Substitutions in an antibody Fv directed at a bacterial DUF4911 domain-containing protein

The target, a bacterial DUF4911 domain-containing protein or one domain of it, has the sequence: MAVKVSPQQRSALWIYQVDPHEIHYLKFILEAYEGLTTLTTLDPQKGLVQMAVPPGRHGSLEVLLEALGQELELKRISLVGKP

The starting Fv has these heavy and light variable domains: VH: QVQLTESGPGLVAPSQSLSITCTVSGFSLTDYSVHWVRQPPGKGLEWLVVIRYDGSTNYNSALKSRLSISKDNSKSQVFLKMNSLQTDDTAMYYCARYSSRGYWGQGTTLTVSS VL: DIELTQSPATLSVTPGDSVSLSCRASQSIFYFLHWYQQKSHESPRLLIKYVSFLMSGIPSRFSGSGSGTDFTLSINSVETEDFGMYFCQQSLVLPFTFGGGTKLEIK

Predicted starting complex, target first:
């Protein structure tokens, strides 16, 4: 048995660049799915947004972002772990 | 100001091939995707293909065997090619950028006739 | 492909009337439904994005509602410049598909 406690998957931080005019559409769609993700605008002028994705929600978010990406230019910056 | 402008041959004989050009201004093709949509006279709209900012593409599977899309980022041009033209390919052809408030060109008419 | 069915095919009204145009999807498209206006000899004009977001420059008499499979475009007090074709479009999956349209015409 491992000595160190590994946390049950923590929320991942997904960072995207998007046209600033699209941020409110992202917010509307993503917030319509209760508990899917928390959207934070990191830089409103550059269109940098962060999505905190709870464990077990990664697949659902990917499907939704694929659909959004059909019309929006969602440019993935990073799935950043620890530096 | 964002603009898209289509240009093409106008009239083409059946079985020939066609190339239509979309010239864009006010944005870079390395930042935004461009789509092609057609509309037969008096009919609805049919989506054809997208070429994305990163060069990736998706085709309407009903037409994929006859379509190809490419672009020249430095010239701000997107090229639609269509082989084996038939009379029912007669339509207005639009290029469009869907993001933001949606930007459509004025369209260019293709007539396929003997 | 996802089929969009618009009704009615034609709506004949007098300026000042309020109208509703229906768009039904063959399967759930969640909120990935958009509305276009097209006047004779013009390109399509995006009116509403993601069901209910009115585009800049579009009059507030236009509104949209619905989700899933049933969507409505409403025009409160139709004006003469509103006559033309209206199309819905889905963007959930490729290929994007459009409804057959509703023609809004003067009575």
């Amino acid at each position: 048995m491992a000595v160190k406690v590994s946390p049950q998957q923590r929320s991942a931080l997904w960072i995207y660049q998007v046209d600033p005019h699209e941020i409110h559409y992202l917010k509307f769609i993503l917030e319509a799915y209760e508990g899917l993700t928390t959207l934070t605008t990191l830089d409103p002028q550059k269109g940098l947004v962060q999505m905190a994705v709870p464990p077990g929600r990664h697949g659902s978010l990917e499907v939704l972002l694929e659909a959004l990406g059909q019309e929006l230019e969602l440019k993935r910056i990073s799935l950043v772990g620890k530096p | 100001q964002v603009q898209l402008t289509e240009s093409g041959p106008g009239l083409v004989a059946p079985s020939q091939s066609l190339s239509i050009t979309c010239t864009v201004s006010g944005f870079s093709l390395t930042d935004y995707s461009v789509h092609w949509v057609r509309q037969p006279p008096g009919k609805g709209l049919e989506w054809l293909v997208v070429i994305r900012y990163d060069g990736s593409t998706n085709y309407n599977s009903a037409l994929k065997s006859r379509l190809s899309i490419s672009k020249d980022n430095s010239k701000s041009q997107v090229f639609l090619k269509m082989n084996s033209l038939q009379t029912d390919d007669t339509a207005m052809y639009y290029c469009a950028r869907y993001s933001s408030r949606g930007y459509w060109g004025q369209g260019t008419t293709l007539t396929v006739s003997s | 492909d996802i089929e969009l069915t618009q009704s009615p095919a034609t709506l004949s009204v007098t300026p000042g009337d309020s109208v509703s145009l229906s768009c039904r999807a063959s399967q759930s498209i969640f909120y990935f439904l958009h509305w276009y206006q097209q006047k004779s000899h013009e390109s399509p004009r995006l009116l509403i994005k993601y069901v209910s977001f009115l585009m800049s420059g579009i009059p507030s008499r236009f509104s949209g509602s619905g989700s899933g499979t049933d969507f409505t475009l409403s025009i409160n007090s139709v004006e003469t410049e509103d006559f033309g074709m209206y199309f819905c479009q889905q963007s959930l999956v490729l290929p994007f598909t459009f409804g057959g349209g509703t023609k809004l015409e003067i009575k």

The site combines helical residues (E22, H24, Y25, F28, I29, A32, L64, E66, A67, L68, Q70 and E71) with the loop residues Y33 and L72 to K75. The light chain covers its largely hydrophobic face, the heavy chain meets the charged stretch around E73 and K75, and both reach E71. Numbering is sequential along each chain and follows no antibody scheme. Binder residues are marked heavy or light, and unmarked residues belong to the target.

All structures, and all judgements of whether binding rises, falls or holds, come from computation rather than measurement. Each mutant is made from and compared with the current lead, initially the starting design.

1. The first mutant is heavy Y98F/heavy S99L/light F32Y. In CDR-H3, heavy Y98 rests against E71 and heavy S99 hydrogen-bonds to E73, while light F32 in CDR-L1 lies among I29, L64, A67 and L68. With these substitutions the complex is predicted to form about as readily, so the lead stands. Heavy F98 makes no lasting contact, and heavy L99 trades its hydrogen bond for contact with E71. Light Y32 keeps most of its hydrophobic neighbours and hydrogen-bonds to the L64 backbone, so gains and losses may cancel.

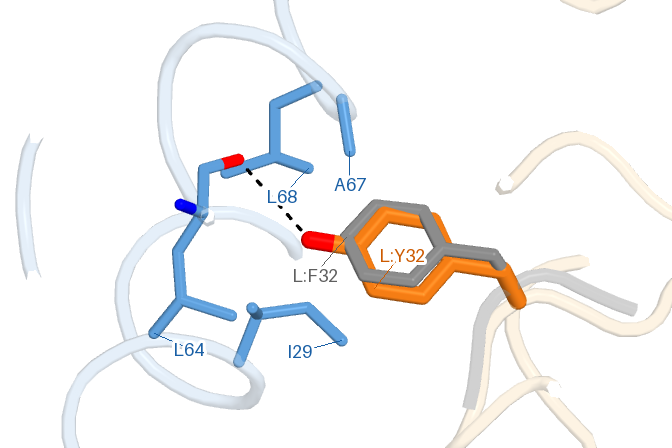
Light F32Y beside I29, L64, A67 and L68, with the old side chain in gray, the new one in orange and target residues in blue. In every panel, a dashed line is a polar contact in that particular model; only those that persist from model to model count as bonds in the text.

2. Light F30H replaces a CDR-L1 ring that touches A32, Y33 and L64. Against the current lead, it likely ties on predicted binding and is not kept. The histidine contacts only Y33, but also hydrogen-bonds to it, which may offset the lost hydrophobic contact.

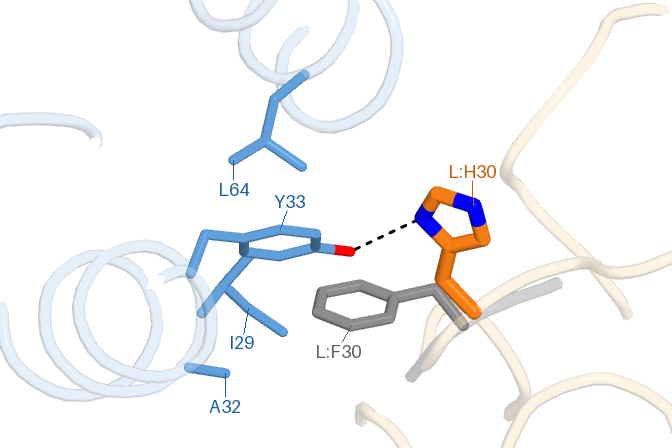
Light F30H with target I29, A32, Y33 and L64.

3. Light F53N removes a CDR-L2 ring lying across H24, Y25 and F28. The substitution is computed to be roughly binding-neutral, and the lead is unchanged. Asparagine reaches only Y25, and light Y31 loses I29. Broad contact from this position appears dispensable here, perhaps because a small polar group can remain solvated.

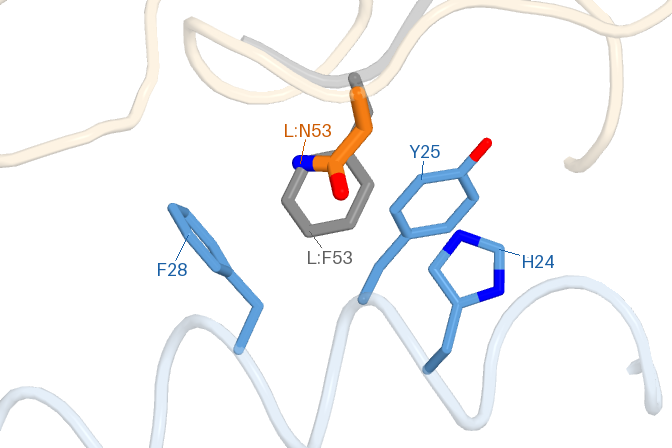
Light F53N with target H24, Y25 and F28.

4. The next mutant is heavy Y53N/heavy Y98F/light F30Y. Heavy Y53 in CDR-H2 leans on E73 and K75, heavy Y98 on E71, and light F30 on A32, Y33 and L64. Predicted affinity moves sharply downward, and the mutant is set aside. Heavy N53 and heavy F98 only graze the target, light Y30 retains just Y33, and the salt bridge from heavy D31 to K75 disappears. Since heavy Y98F also appears in the neutral first mutant, a loosened hold on the E73–K75 loop is a plausible cause, although no substitution is isolated.

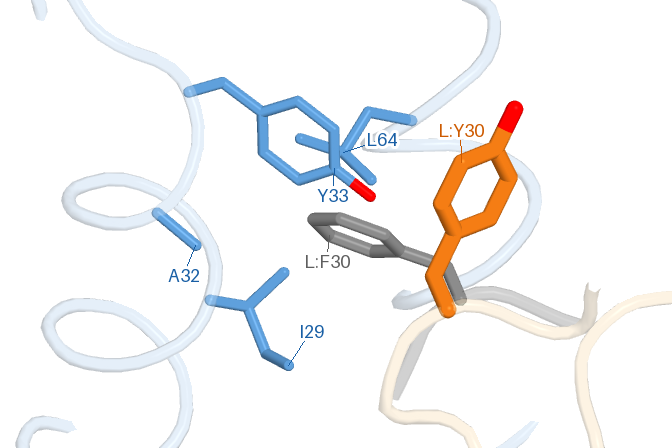
Light F30Y with target I29, A32, Y33 and L64.

5. Light Y50T shortens a CDR-L2 residue that contacts Y25, I29 and L68 and hydrogen-bonds to E71. In the prediction, the change seems to hurt greatly, so the tyrosine stays. Threonine still touches I29 and gains a hydrogen bond to Y25, but reaches neither L68 nor E71. A large ring is probably needed to span the helical surfaces here.

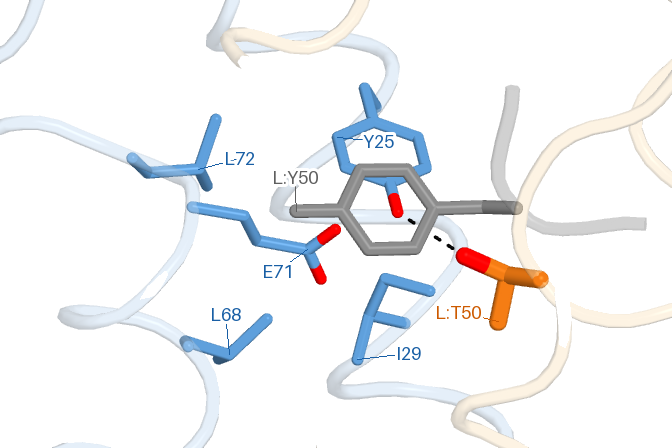
Light Y50T with target Y25, I29, L68, E71 and L72.

6. Heavy Y53F/heavy Y98K/light S52I alters the tyrosine against E73 and K75, the tyrosine against E71, and a CDR-L2 serine with no persistent contact. The complex is expected to form more readily, and this mutant becomes the current lead. Heavy F53 stays on K75, heavy K98 forms a salt bridge with E71, and light I52 reaches F28. Light H34 and light Y50 give up their hydrogen bonds to E71. Pairing the carboxylate with a positive charge and covering an aromatic ring with isoleucine are both chemically reasonable gains, but their contributions cannot be separated.

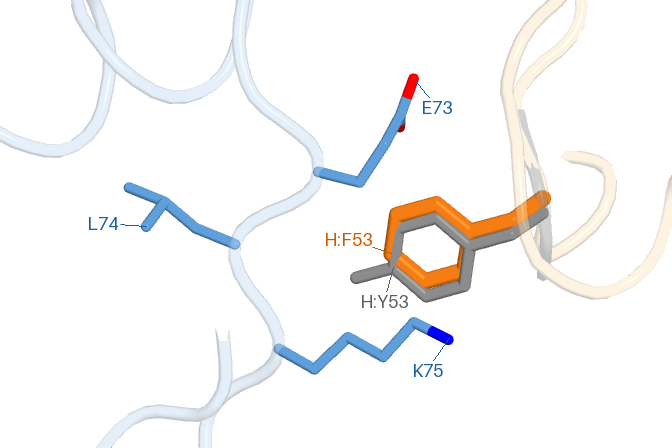
Heavy Y53F with target E73, L74 and K75.

7. Heavy D31F/light F53Q/light F96S affects the CDR-H1 salt bridge to K75, the ring over H24, Y25 and F28, and a CDR-L3 contact with Q70. It likely ties with the current lead on modelled binding and is not adopted. Heavy F31 merely brushes E73, light Q53 keeps only Y25, and light S96 loses steady contact. A new hydrogen bond from heavy H35 to the Q70 backbone may compensate in part, but the contacts do not fully explain the tie.

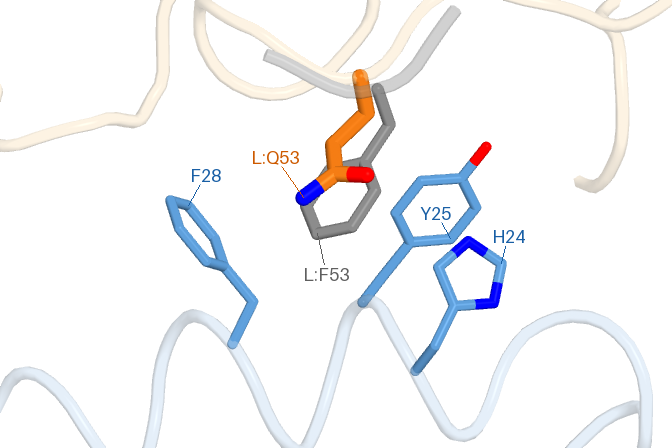
Light F53Q with target H24, Y25 and F28.

8. Light F53I puts a branched aliphatic group in place of the ring on H24, Y25 and F28. It is a predicted loss for binding and is dropped. Isoleucine touches the same residues, yet light K49 loses its salt bridge to E22 and light F30 loses I29. Because asparagine is tolerated here in the starting design, the cost may come from an awkward fit of the branched side chain more than from the missing ring.

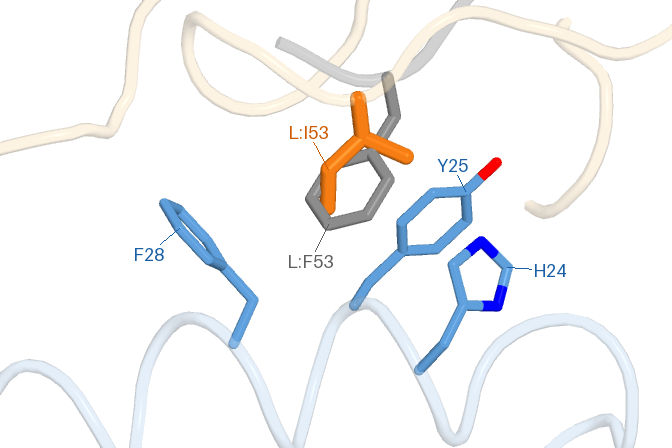
Light F53I with target H24, Y25 and F28.

9. The ninth mutant is light F53Q/light M55I/light Q89L. Besides the same ring, it replaces light M55, which skims Y25, and light Q89 in CDR-L3, which hydrogen-bonds to E71. Computed affinity moves downward, leaving the lead in place. Light Q53 keeps only Y25 and light I55 remains marginal, while light L89 and light H34 both lose E71. Light F53Q is also part of the neutral seventh mutant, so suspicion falls, without proof, on removing a polar partner from the carboxylate.

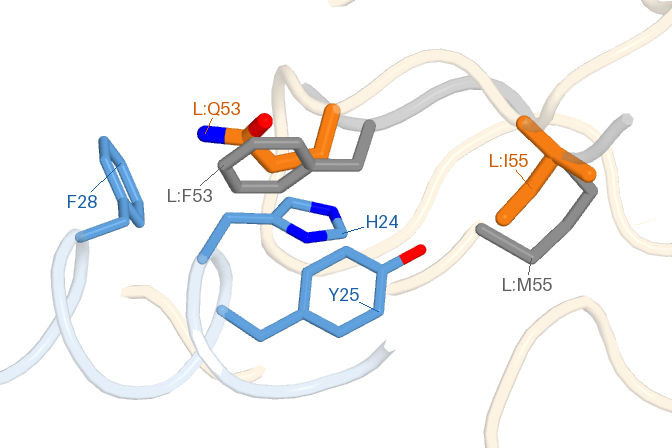
Light F53Q and light M55I with target H24, Y25 and F28.

10. Light Y50L replaces a tyrosine that, in the current lead, contacts Y25, F28, I29 and L68. The change seems to hurt modelled binding and is not carried forward. Leucine holds Y25 and I29 but misses F28 and L68, despite which light H34 and light S91 gain hydrogen bonds to E71. Like threonine, it falls short of L68, suggesting that this position needs the ring's reach as well as hydrophobicity.

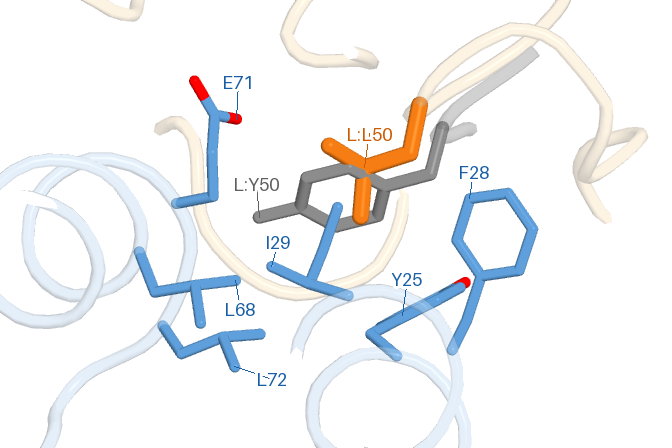
Light Y50L with target Y25, F28, I29, L68, E71 and L72.

11. Heavy Y32L/light F32M/light I52F comes next. Heavy Y32 hydrogen-bonds to D19 and touches E73, light F32 sits among I29, L64, A67 and L68, and light I52 meets F28. The complex is predicted to form much less readily, so the lead remains. Heavy L32 keeps E73 without the hydrogen bond, light M32 retains only A67 and L68, and light F52 still meets F28. Flexible methionine may fill the hydrophobic patch less well than a ring, though the other substitutions could contribute.

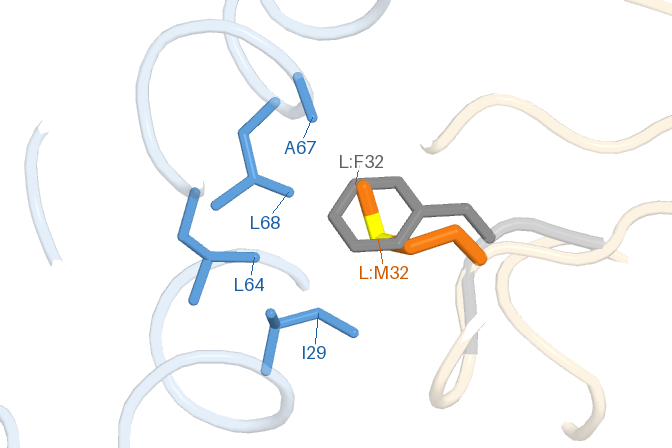
Light F32M with target I29, L64, A67 and L68.

12. Light F30I/light Q89K/light F96T replaces the ring on I29, A32, Y33 and L64, the hydrogen-bond donor to E71, and the ring on Q70. On predicted binding it likely ties, and the lead is retained. Light I30 touches only Y33, and light T96 has no stable contact. Light K89 forms a salt bridge to E71, while heavy K98 leaves E71 for G69 and Q70. One lysine appears to take over from the other, which may explain why nothing is gained.

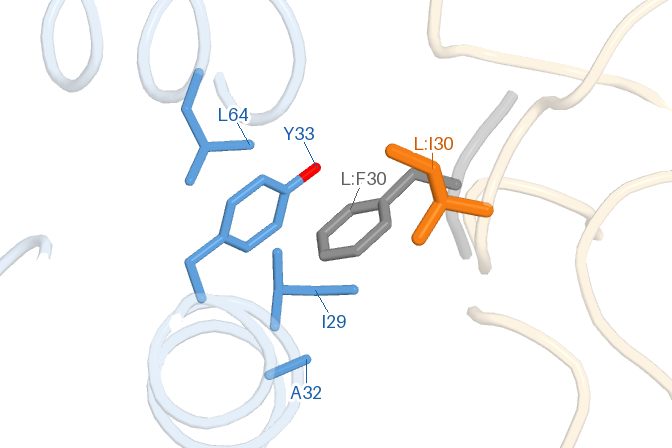
Light F30I with target I29, A32, Y33 and L64.

13. Light F32L/light F53L/light L94Y changes the ring on I29, L64, A67 and L68, the ring on H24, Y25 and F28, and a CDR-L3 leucine against Q70. The combination is a large predicted loss for binding and is discarded. No reliable binding geometry emerges, so new contacts cannot be assigned. Losing the light F32 ring, as in the eleventh mutant, is one possible cause.

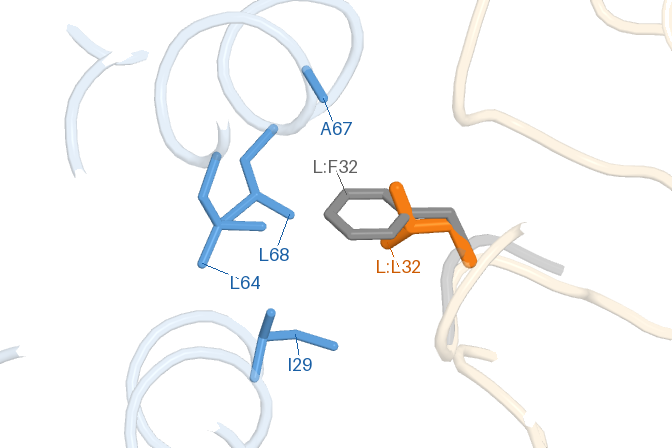
Light F32L with target I29, L64, A67 and L68.

14. In heavy S99L/light S91I/light L94Q, the replaced residues hydrogen-bond to E73, touch E71 and touch Q70, respectively. Expected affinity moves far downward, and the lead holds. The Fv again cannot be placed with confidence. Heavy S99L is tolerated within the first mutant, so crowding of E71 by light I91 is a candidate explanation, but an untested one.

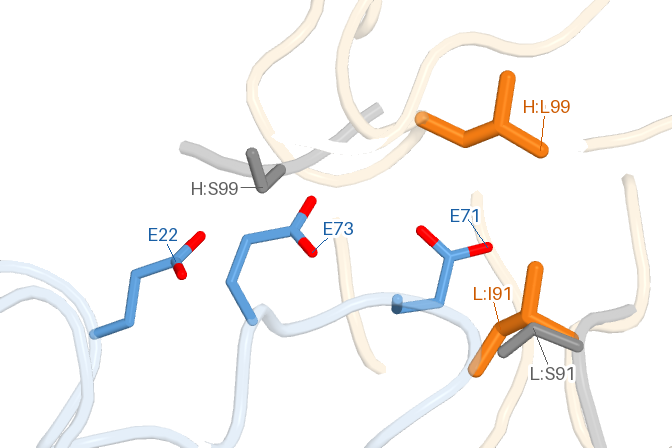
Heavy S99L and light S91I, overlaid on the current lead's pose, with target E22, E71 and E73.

15. Heavy D31E/light I52D/light F53I alters the salt-bridge partner of K75, the isoleucine on F28, and the ring on H24, Y25 and F28. Together the changes seem to hurt predicted binding severely, and none is kept. The modelled arrangement is too uncertain to yield contacts. Light F53I is already unfavorable alone, and an aspartate beside hydrophobic F28 may add a desolvation cost.

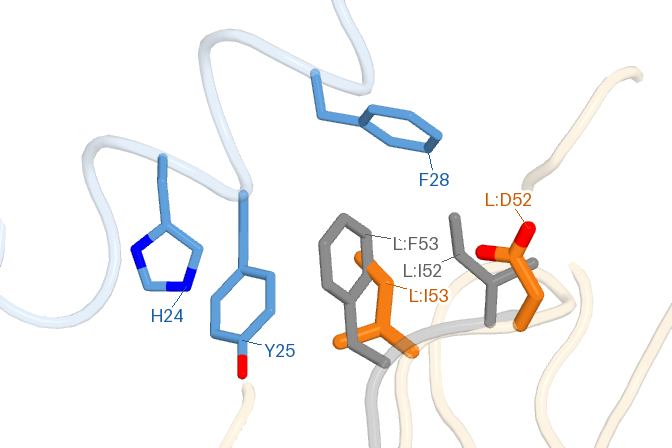
Light F53I and light I52D with target H24, Y25 and F28.

16. Light F96L replaces the CDR-L3 ring that rests on Q70. The complex is predicted to form more readily, and the mutant becomes the current lead. Leucine keeps the Q70 contact, and light K49 gains a hydrogen bond to the E71 backbone. Serine and threonine lose Q70 in mutants that only tie, so leucine may preserve the contact while letting the interface settle more closely.

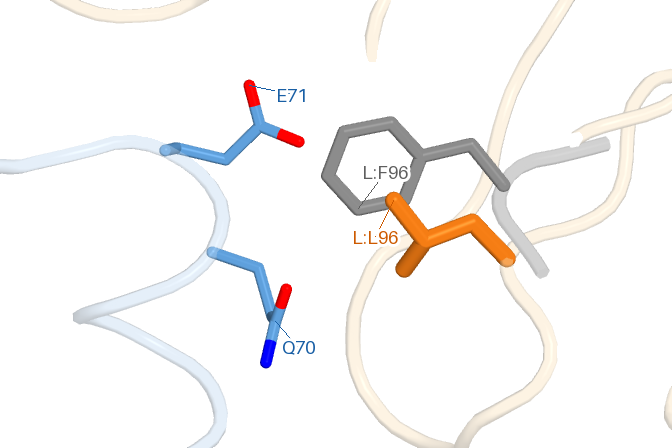
Light F96L with target Q70 and E71.

The best design therefore carries heavy Y53F/heavy Y98K/light S52I/light F96L. Its predicted binding is far better than that of the start, and its interface is modelled with confidence. Its sequence is: VH: QVQLTESGPGLVAPSQSLSITCTVSGFSLTDYSVHWVRQPPGKGLEWLVVIRFDGSTNYNSALKSRLSISKDNSKSQVFLKMNSLQTDDTAMYYCARKSSRGYWGQGTTLTVSS VL: DIELTQSPATLSVTPGDSVSLSCRASQSIFYFLHWYQQKSHESPRLLIKYVIFLMSGIPSRFSGSGSGTDFTLSINSVETEDFGMYFCQQSLVLPLTFGGGTKLEIK

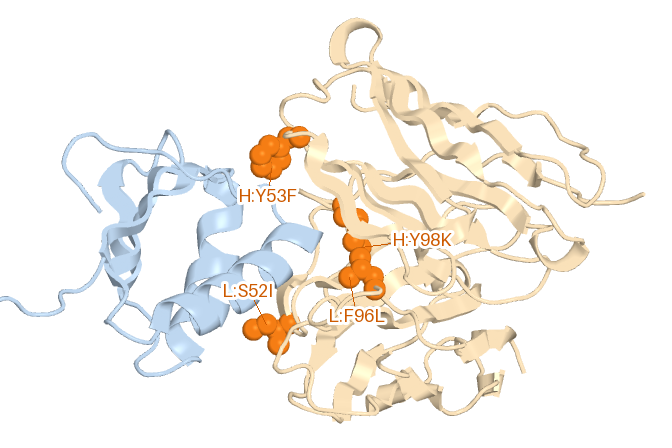
The final complex, with the target in pale blue, the binder in pale orange and side chains that differ from the start as orange spheres.

On the hydrophobic face formed by Y25, F28, I29, L64, A67 and L68, the predictions favor large aromatic side chains. The evidence is clearest for light Y50 and, from combined substitutions only, points the same way for light F32. Isoleucine at light 52 extends this cover over F28. Light 30 can accept histidine and light 53 asparagine, though neither improves predicted binding.

Along the polar stretch, the predictions favor a lysine paired with E71, supplied by heavy K98 and supported by light Q89, with no evident benefit from a second. Heavy S33 and heavy S99 hydrogen-bond to E73, heavy F53 and heavy D31 meet K75, light K49 pairs with E22, and leucine is preferred to phenylalanine at light 96 against Q70. The changes to avoid are smaller side chains at light 50 and isoleucine at light 53. On the weaker evidence of combined substitutions, the predictions also disfavor losing the ring at light 32 or heavy 53, placing an acid beside F28, and putting aliphatic residues at light 89 or light 91 next to E71.